# Mutations in a nanobody designed against Tfp pilus assembly protein PilF

The starting design was a 116-residue nanobody (VHH) modelled against the Tfp pilus assembly protein PilF from Povalibacter. All structures and effects on binding described here were computed predictions, and none was measured.

Target sequence (possibly a single domain): MLLLSALALLASCSSSPNRERVQLMQLARQADLNYQSGKFDVARQQYERLVAANPRFVPGHLRLGALAYRKGDVSSARERFEIATRLDPRNEQAKYNLAMLHLNEASRLLNDYAKLTAKATHRQDVLVLLSHLKEFGEK

Starting nanobody: EVQLVESGGGLVQAGGSLRLSCAASGSISIFNVMGWYRQAPGKQRVVVASISSSGRTDYSNSVKGRFTISRDNAKNTVYLQMNSLKPEDTAVYYCWLREGFGLQYWGQGTQVTVSS

This is the structural model for those sequences.
Amino acid sequence: MLLLSALALLASCSSSPNRERVQLMQLARQADLNYQSGKFDVARQQYERLVAANPRFVPGHLRLGALAYRKGDVSSARERFEIATRLDPRNEQAKYNLAMLHLNEASRLLNDYAKLTAKATHRQDVLVLLSHLKEFGEK
Amino acid sequence: EVQLVESGGGLVQAGGSLRLSCAASGSISIFNVMGWYRQAPGKQRVVVASISSSGRTDYSNSVKGRFTISRDNAKNTVYLQMNSLKPEDTAVYYCWLREGFGLQYWGQGTQVTVSS
């Protein structure tokens, strides 16, 4: 008579809360190193894991926004920066990133406008504005 | 995605000159800094020169007076004119671009070899 114990061999693979926190902290450090070294695909996957584990992780949203912008996905970049500003309204980096995203996009449009013809109606005013914006962004 | 393409490296005798070029393509913020780093065999990559989109330049002490950085914003291209080359200038030269959000980009590098 074969007694097959169907006792849930559901190995409790739950890690301790302290081990999980340490692993997430290590993941965050690794993600930042990869980001700074230009390993952007690896960094993106790591930040996606970090934000999935903690949707209120503001640095993760800021980095994912920058990585989306790098790929030309402006709408995803804006969404990420907006999430960061809602989660922490006093975060200087979140506000700055959102403002710079908008200035970068406006500057692209103005530059395209200035290239239409040498006779474009607002060309000189636009060139003056662009020169001032360049000085601001360099500080 | 931003891509950097270098050209102009090669072999030159000491005292000679070379001009490096680097063209940036893709969607680039007008708020950027372009420049050159170099890495000699067995050494760390170090800055050579940089130029902002408004034209502000900075040079390492080892190249001041010999190298000139310039850029053509319409072409998103940076140039490094290297004069009075010395054997210690032998390195791989990397084009570099920094823009907002902490984004940095690197070219694949071009070899410069200065023989005595």
């Amino acid at each position: 008579m074969l007694l097959l114990s169907a006792l849930a061999l559901l190995a409790s693979c739950s890690s301790s809360p302290n081990r999980e926190r340490v692993q997430l902290m290590q993941l965050a450090r690794q993600a930042d190193l990869n980001y700074q070294s230009g390993k952007f695909d690896v960094a993106r996957q790591q930040y996606e894991r970090l934000v999935a584990a903690n949707p209120r992780f503001v640095p993760g949203h800021l980095r994912l926004g920058a990585l989306a912008y790098r790929k030309g996905d402006v709408s995803s970049a804006r969404e990420r920066f907006e999430i960061a500003t809602r989660l922490d309204p006093r975060n200087e980096q979140a506000k700055y990133n959102l403002a710079m995203l908008h200035l970068n996009e406006a500057s692209r449009l103005l530059n395209d406008y200035a290239k239409l013809t040498a006779k474009a109606t607002h060309r000189q005013d636009v060139l003056v504005l662009l020169s001032h914006l360049k000085e601001f962004g360099e500080k | 995605e931003v891509q950097l393409v270098e050209s102009g490296g090669g072999l030159v005798q000491a005292g000679g000159s070379l001009r490096l070029s680097c063209a940036a393509s893709g969607s680039i913020s007008i708020f950027n800094v372009m420049g050159w780093y170099r890495q000699a065999p067995g050494k760390q990559r170090v800055v050579v020169a940089s130029i902002s989109s408004s034209g502000r330049t900075d040079y390492s002490n080892s190249v001041k007076g010999r190298f000139t950085i310039s850029r053509d914003n319409a072409k998103n291209t940076v140039y490094l004119q290297m004069n009075s080359l010395k054997p210690e200038d032998t390195a791989v030269y990397y084009c570099w671009l920094r823009e907002g959000f902490g984004l940095q980009y690197w070219g694949q590098g071009t070899q410069v070899t200065v023989s005595s």

Residues are numbered sequentially along each chain, not by an antibody scheme. The nanobody met a largely helical surface with all three CDR loops. In CDR1, Ser29 hydrogen-bonded to target Asn104, Ile30 lay against target Ser107 and Lys134, and Phe31 covered a neighbouring patch. CDR2 residues Ser52, Ser53 and Ser54 hydrogen-bonded to target Glu138. In CDR3, Phe101 sat among mostly hydrophobic target residues, while Leu103 and Tyr105 touched target Arg70, which also formed a salt bridge with framework Glu1.

Each step mutated the running best and was compared with it. All mutations were in the binder.

## Step 1: F31V and E99G

The interface after F31V and E99G was predicted to be more stable, and this variant became the running best. In CDR1, Phe31 had contacted target Met100, Leu103, Asn104, Leu133, Lys134 and Gly137, whereas the smaller valine touched only Lys134 and Phe136. CDR3 position 99 made no persistent contact as either glutamate or glycine.

Binder Ile30 gained a backbone hydrogen bond to target Asn104, and binder Ser53 switched from target Glu138 to the backbone of Lys134. Less bulk may have let the loops settle differently, but neither mutation was tested alone.

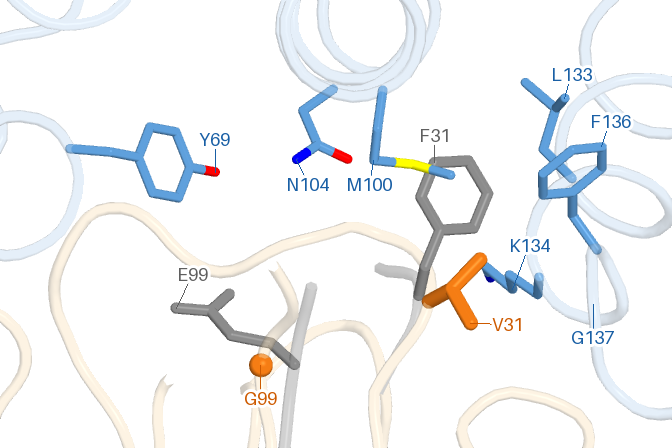
F31V and E99G near target Met100, Asn104, Lys134 and Phe136, with old side chains in gray, new ones in orange and target residues in blue. Here and below, any dashes link polar atoms that lie close in one sampled model; a bond that most other predictions lack is treated as absent in the text.

## Step 2: L103A

For the L103A variant, the predicted affinity declined, and the mutation was not kept. The CDR3 leucine had rested against target Tyr35, Phe40, Ala66 and Arg70, and with alanine the model could not place the binder reliably. A methyl group was probably too short to cover this largely nonpolar patch.

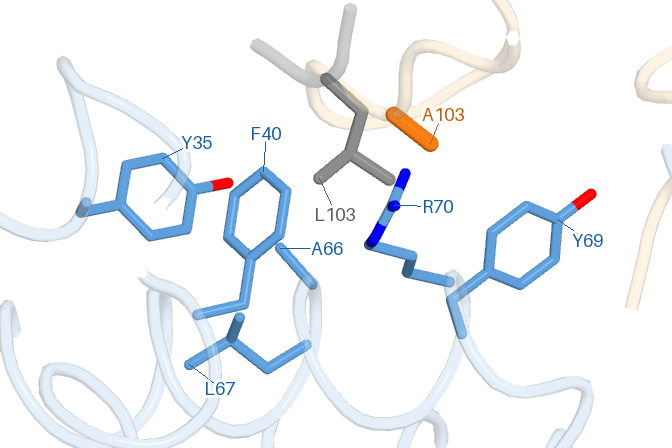
L103A beside target Tyr35, Phe40, Ala66 and Arg70.

## Step 3: F101P

Following F101P, the binder was expected to bind far more weakly, and the running best stood. The ring of Phe101 had been surrounded by target Ala66, Tyr69, Phe81, Asn97, Met100 and Leu101, with its backbone hydrogen-bonded to target Tyr35. The variant had no dependable binding mode. Proline lacks the aromatic ring and constrains the backbone, so it may have both emptied this pocket and distorted CDR3.

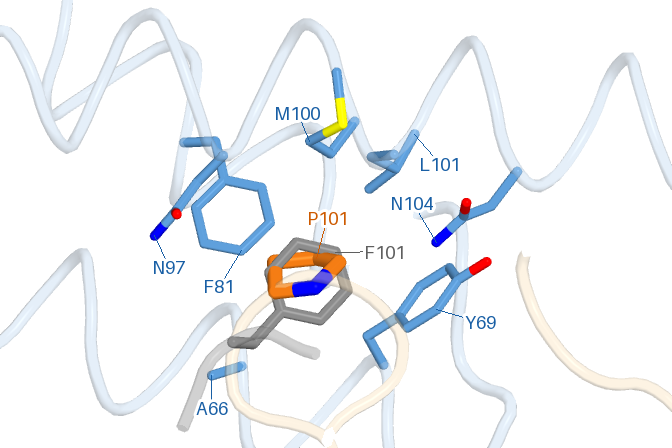
F101P among target Ala66, Tyr69, Phe81, Met100 and Leu101.

## Step 4: S27G and I30F

S27G and I30F together made predicted binding weaker and were dropped. In CDR1, Ser27 had touched target Tyr69, and Ile30 had fitted against target Ser107, Leu133 and Lys134. The variant's position on the target was uncertain. Phenylalanine may have been too bulky, or glycine may have loosened the loop.

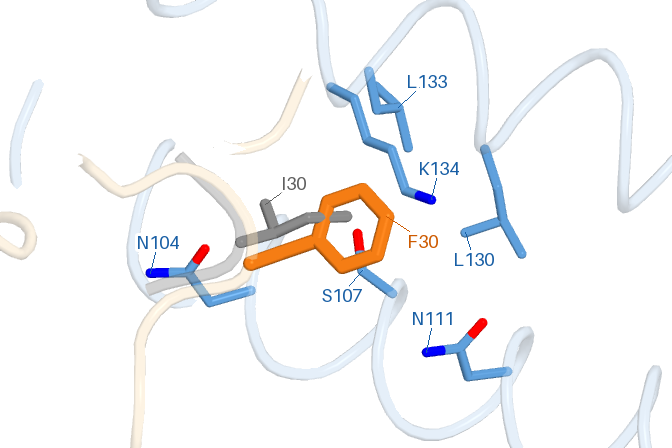
I30F near target Asn104, Ser107, Leu133 and Lys134.

## Step 5: S53A

The S53A change seemed to do little to predicted binding, so serine was retained. Alanine stayed against target Lys134 but could not reproduce the serine's hydrogen bond to that residue's backbone. Binder Leu103 also lost contact with target Ala66. The hydroxyl at this CDR2 position therefore appeared dispensable.

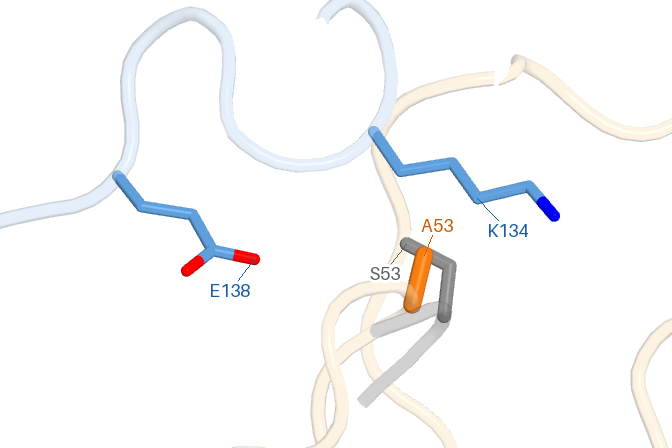
S53A beside target Lys134 and Glu138.

## Step 6: S52T and S53E

In the model, S52T and S53E weakened the interface, and the pair was set aside. Thr52 preserved the hydrogen bond to target Glu138 and lay more closely against it. Glu53 touched target Lys134 without the earlier hydrogen bond or a salt bridge, and binder Glu1 gained contact with target Arg70.

Since alanine had been tolerated at position 53, the missing bond was an unlikely explanation. Negative charge near target Glu138 may have been responsible, although an effect of threonine could not be excluded.

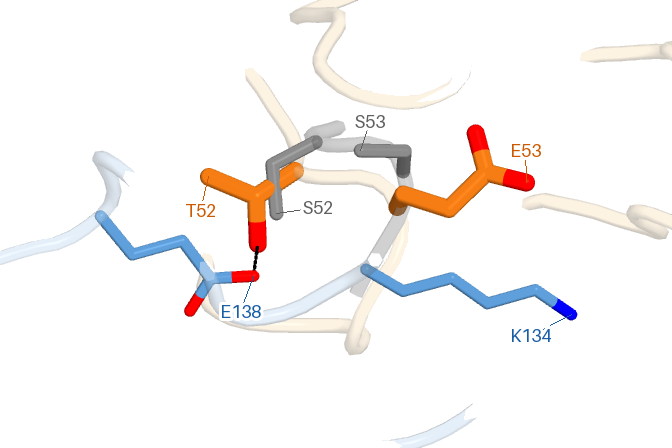
S52T and S53E beside target Lys134 and Glu138.

## Step 7: S54D and G102H

The modelled interface after S54D and G102H was far less stable, and neither was carried forward. CDR2 Ser54 had touched target Glu135 and hydrogen-bonded to Glu138, while CDR3 Gly102 had only grazed target Tyr35. No reliable complex emerged. Aspartate could have been repelled by the glutamates, and histidine could have crowded the loop beside binder Phe101.

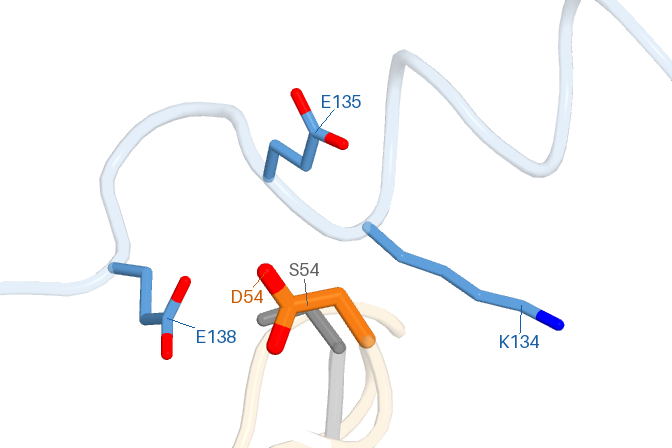
S54D near target Lys134, Glu135 and Glu138.

## Step 8: V31W

For the V31W variant, the computed affinity fell, and valine was kept. Val31 had contacted target Lys134 and Phe136, but tryptophan left the docking uncertain. Together with the earlier phenylalanine, this suggested that a large aromatic ring suited this part of CDR1 less well than a compact side chain.

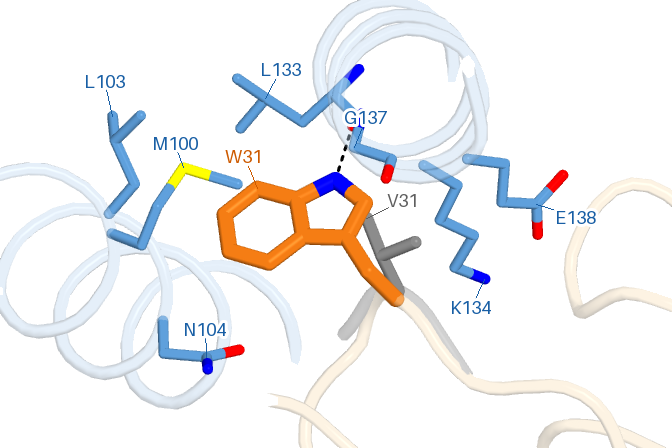
V31W near target Met100, Asn104, Leu133 and Lys134.

## Step 9: L103S

Following L103S, the binder was predicted to bind more weakly, so leucine again remained. The model found no convincing arrangement to replace the leucine's contacts with target Tyr35, Phe40, Ala66 and Arg70. Serine is polar and alanine is not, so their similar outcomes pointed to lost hydrophobic bulk as the common cause.

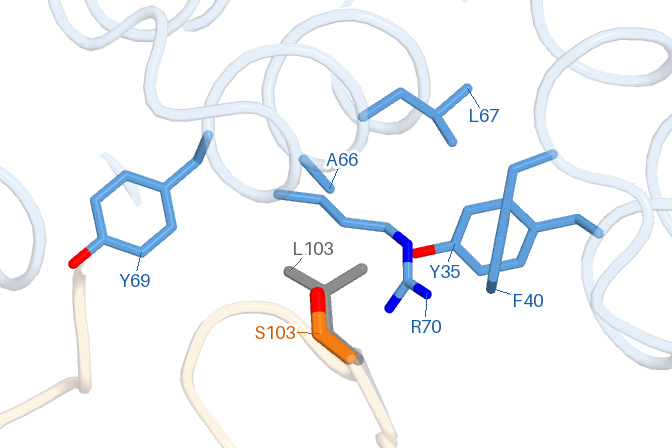
L103S beside target Tyr35, Phe40, Ala66 and Arg70.

## Step 10: I30V and S53G

I30V and S53G made modelled binding weaker and were not adopted. Val30 kept the backbone hydrogen bond to target Asn104 and the contact with Ser107, but it touched target Leu103 instead of Leu133 and Lys134. Gly53 lost the serine's hydrogen bond and only brushed target Lys134. Both mutations thus withdrew contact from that lysine, which plausibly accounted for the decline.

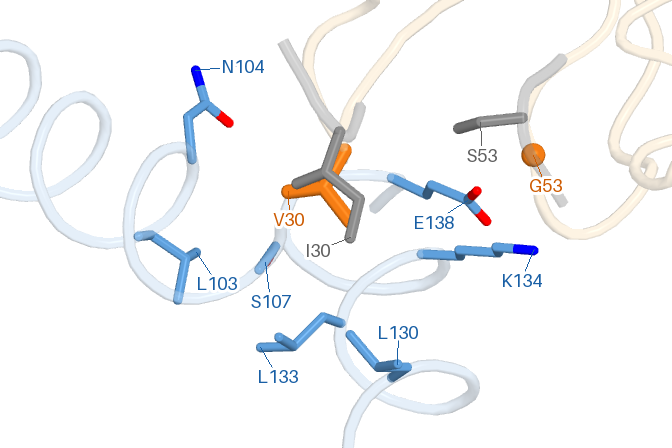
I30V and S53G near target Leu103, Ser107, Leu133 and Lys134.

## Step 11: S29D

The S29D change seemed to help predicted binding greatly, and this variant became the running best. CDR1 Ser29 had hydrogen-bonded only to target Asn104. Aspartate bonded to both Tyr69 and Asn104 and fitted closely against them. Elsewhere, binder Arg56 gained contact with target Glu138, and binder Ile30 lost its backbone bond to Asn104.

A carboxylate can accept hydrogen bonds from both a tyrosine hydroxyl and an asparagine amide. This bridge was the likely source of the gain, particularly as target Tyr69 also lined the pocket holding binder Phe101.

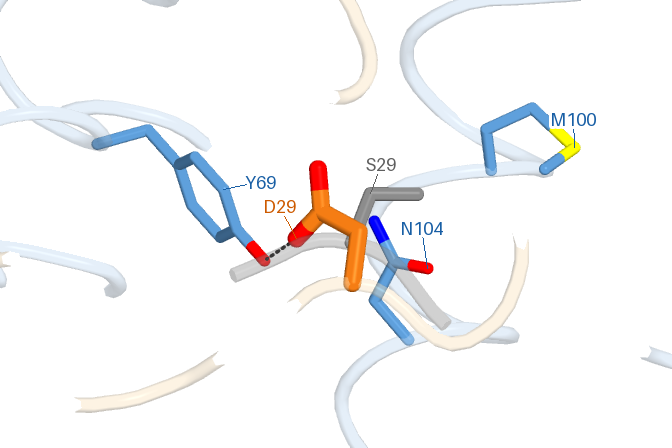
S29D beside target Tyr69, Met100 and Asn104.

## Step 12: D29L and Y105R

According to the model, D29L and Y105R greatly weakened the interface, and both were discarded. The binder could no longer be positioned with confidence. Leucine is similar in shape to aspartate but cannot make its hydrogen bonds to target Tyr69 and Asn104. In CDR3, Tyr105 had leaned on target Arg70, where another arginine would bring like charges together. Either mutation could have caused the loss.

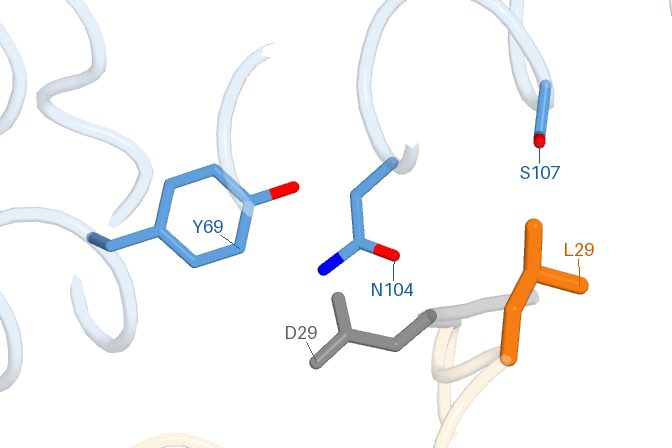
D29L near target Tyr69, Asn104 and Ser107.

## Step 13: I30V and F101Y

The interface after I30V and F101Y was computed to be far less stable, leaving the running best unchanged. Ile30 had reached target Leu133 and Lys134, and Phe101 had filled the pocket around target Phe81, but the variant had no well-defined placement. Tyrosine may have forced a hydroxyl into a snug, mostly nonpolar space. However, I30V had also been present in the weaker variant of step 10, so tyrosine could not be blamed alone.

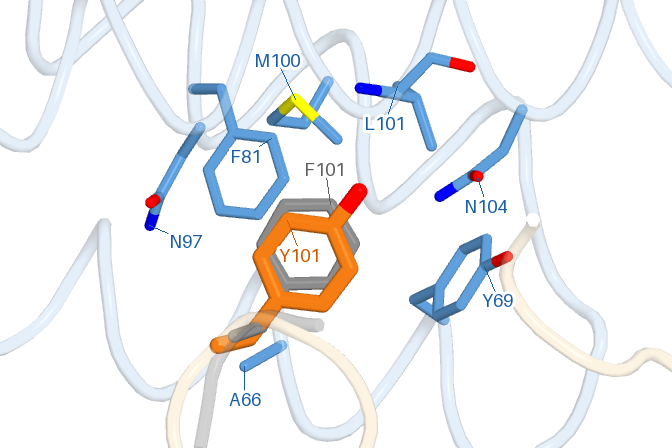
F101Y among target Ala66, Tyr69, Phe81, Asn97 and Leu101.

## Step 14: S54G and G100S

For the variant with S54G and G100S, the predicted affinity improved, and it became the running best. Ser54 had touched target Glu135 and bonded to Glu138. Gly54 instead used its backbone to hydrogen-bond to Glu138 and to the backbone of target Lys134. In CDR3, Gly100 had made no lasting contact, whereas Ser100 bonded to target Asn104. Binder Arg56 lost its contact with Glu138.

Glycine may have let CDR2 approach more closely, while serine gave Asn104 another polar partner. Their contributions were not separated.

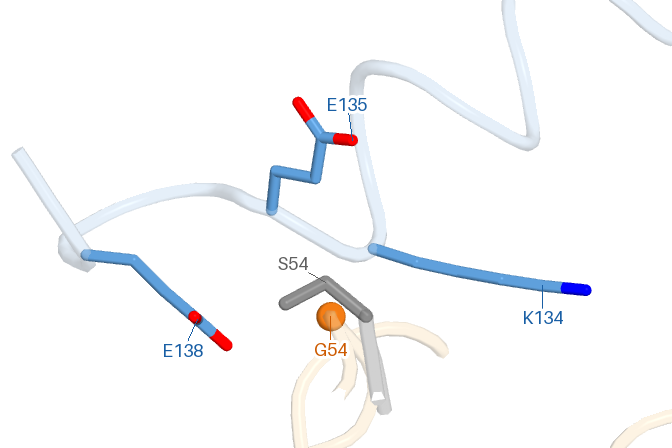
S54G near target Lys134, Glu135 and Glu138.

## Step 15: S53Y and G55M

Following S53Y and G55M, the binder was expected to bind much more weakly, and the pair was dropped. Tyr53 still touched target Lys134 and hydrogen-bonded to it, though the serine's bond to its backbone was gone. Gly55 had skimmed target Glu138, and methionine found no steady partner. Binder Gly54 also lost its backbone bond to Lys134, suggesting that the larger residues had displaced or reshaped CDR2.

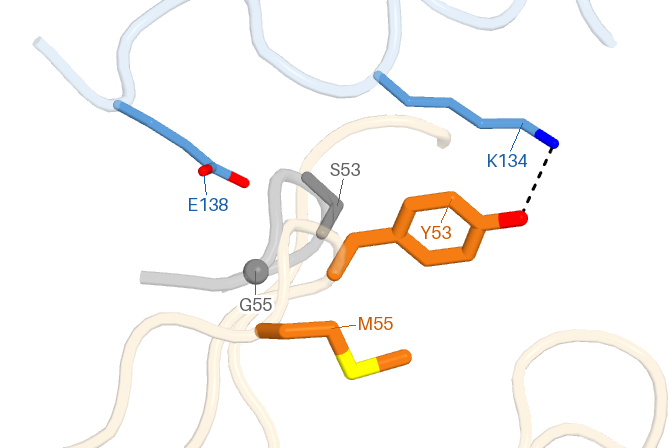
S53Y and G55M near target Lys134 and Glu138.

## Step 16: S27E and G55K

S27E and G55K made predicted binding no different overall and were not retained. Ser27 had scarcely reached target Arg108, whereas glutamate lay against it and formed a salt bridge. Lys55, like glycine, only brushed target Glu138. The contacts did not explain the absence of a gain, although exposed salt bridges often contribute little.

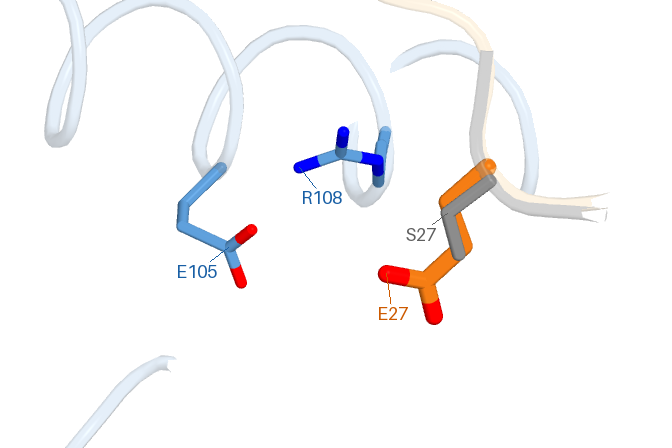
S27E near target Glu105 and Arg108.

## Final design

The overall best was the step 14 variant, carrying S29D, F31V, S54G, E99G and G100S. It was predicted to bind far better than the starting design, with a confidently modelled interface. In this complex, binder Gln104 also hydrogen-bonded to the backbone of target Gln36.

Final sequence: EVQLVESGGGLVQAGGSLRLSCAASGSIDIVNVMGWYRQAPGKQRVVVASISSGGRTDYSNSVKGRFTISRDNAKNTVYLQMNSLKPEDTAVYYCWLRGSFGLQYWGQGTQVTVSS

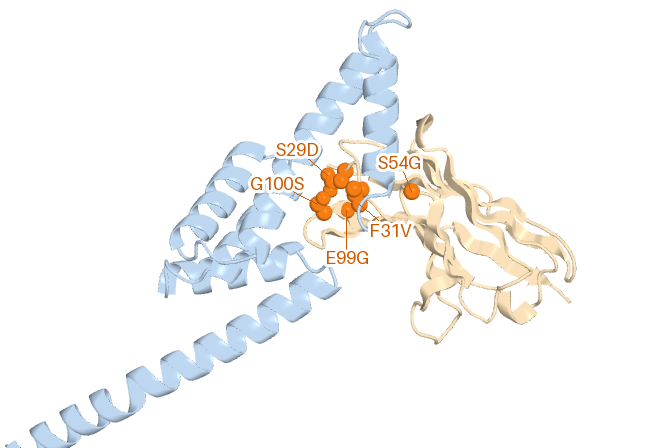
The final complex, with the target in pale blue, the binder in pale orange and the side chains that differ from the start as orange spheres.

## What the predictions favored on this target

The predictions favored a hydrophobic anchor in CDR3, with Phe101 in the pocket lined by target Ala66, Tyr69, Phe81, Met100 and Leu101, and Leu103 against target Phe40 and Arg70. Beside it, they favored polar partners for target Tyr69 and Asn104. Binder Asp29 gave the clearest single gain, and Ser100 was beneficial at least when paired with Gly54.

Around target Lys134, Phe136 and Glu138, the preferred binder residues were isoleucine at 30, compact valine at 31 and small CDR2 residues: serine at 52, serine or alanine at 53, and glycine at 54.

The predictions argued against proline at binder position 101, small side chains at 103 and tryptophan at 31. Less certainly, because these came in paired mutations, they disfavored tyrosine at 101, resizing Ile30, leucine at 29, arginine at 105, and acidic or bulky residues at 53 and 54.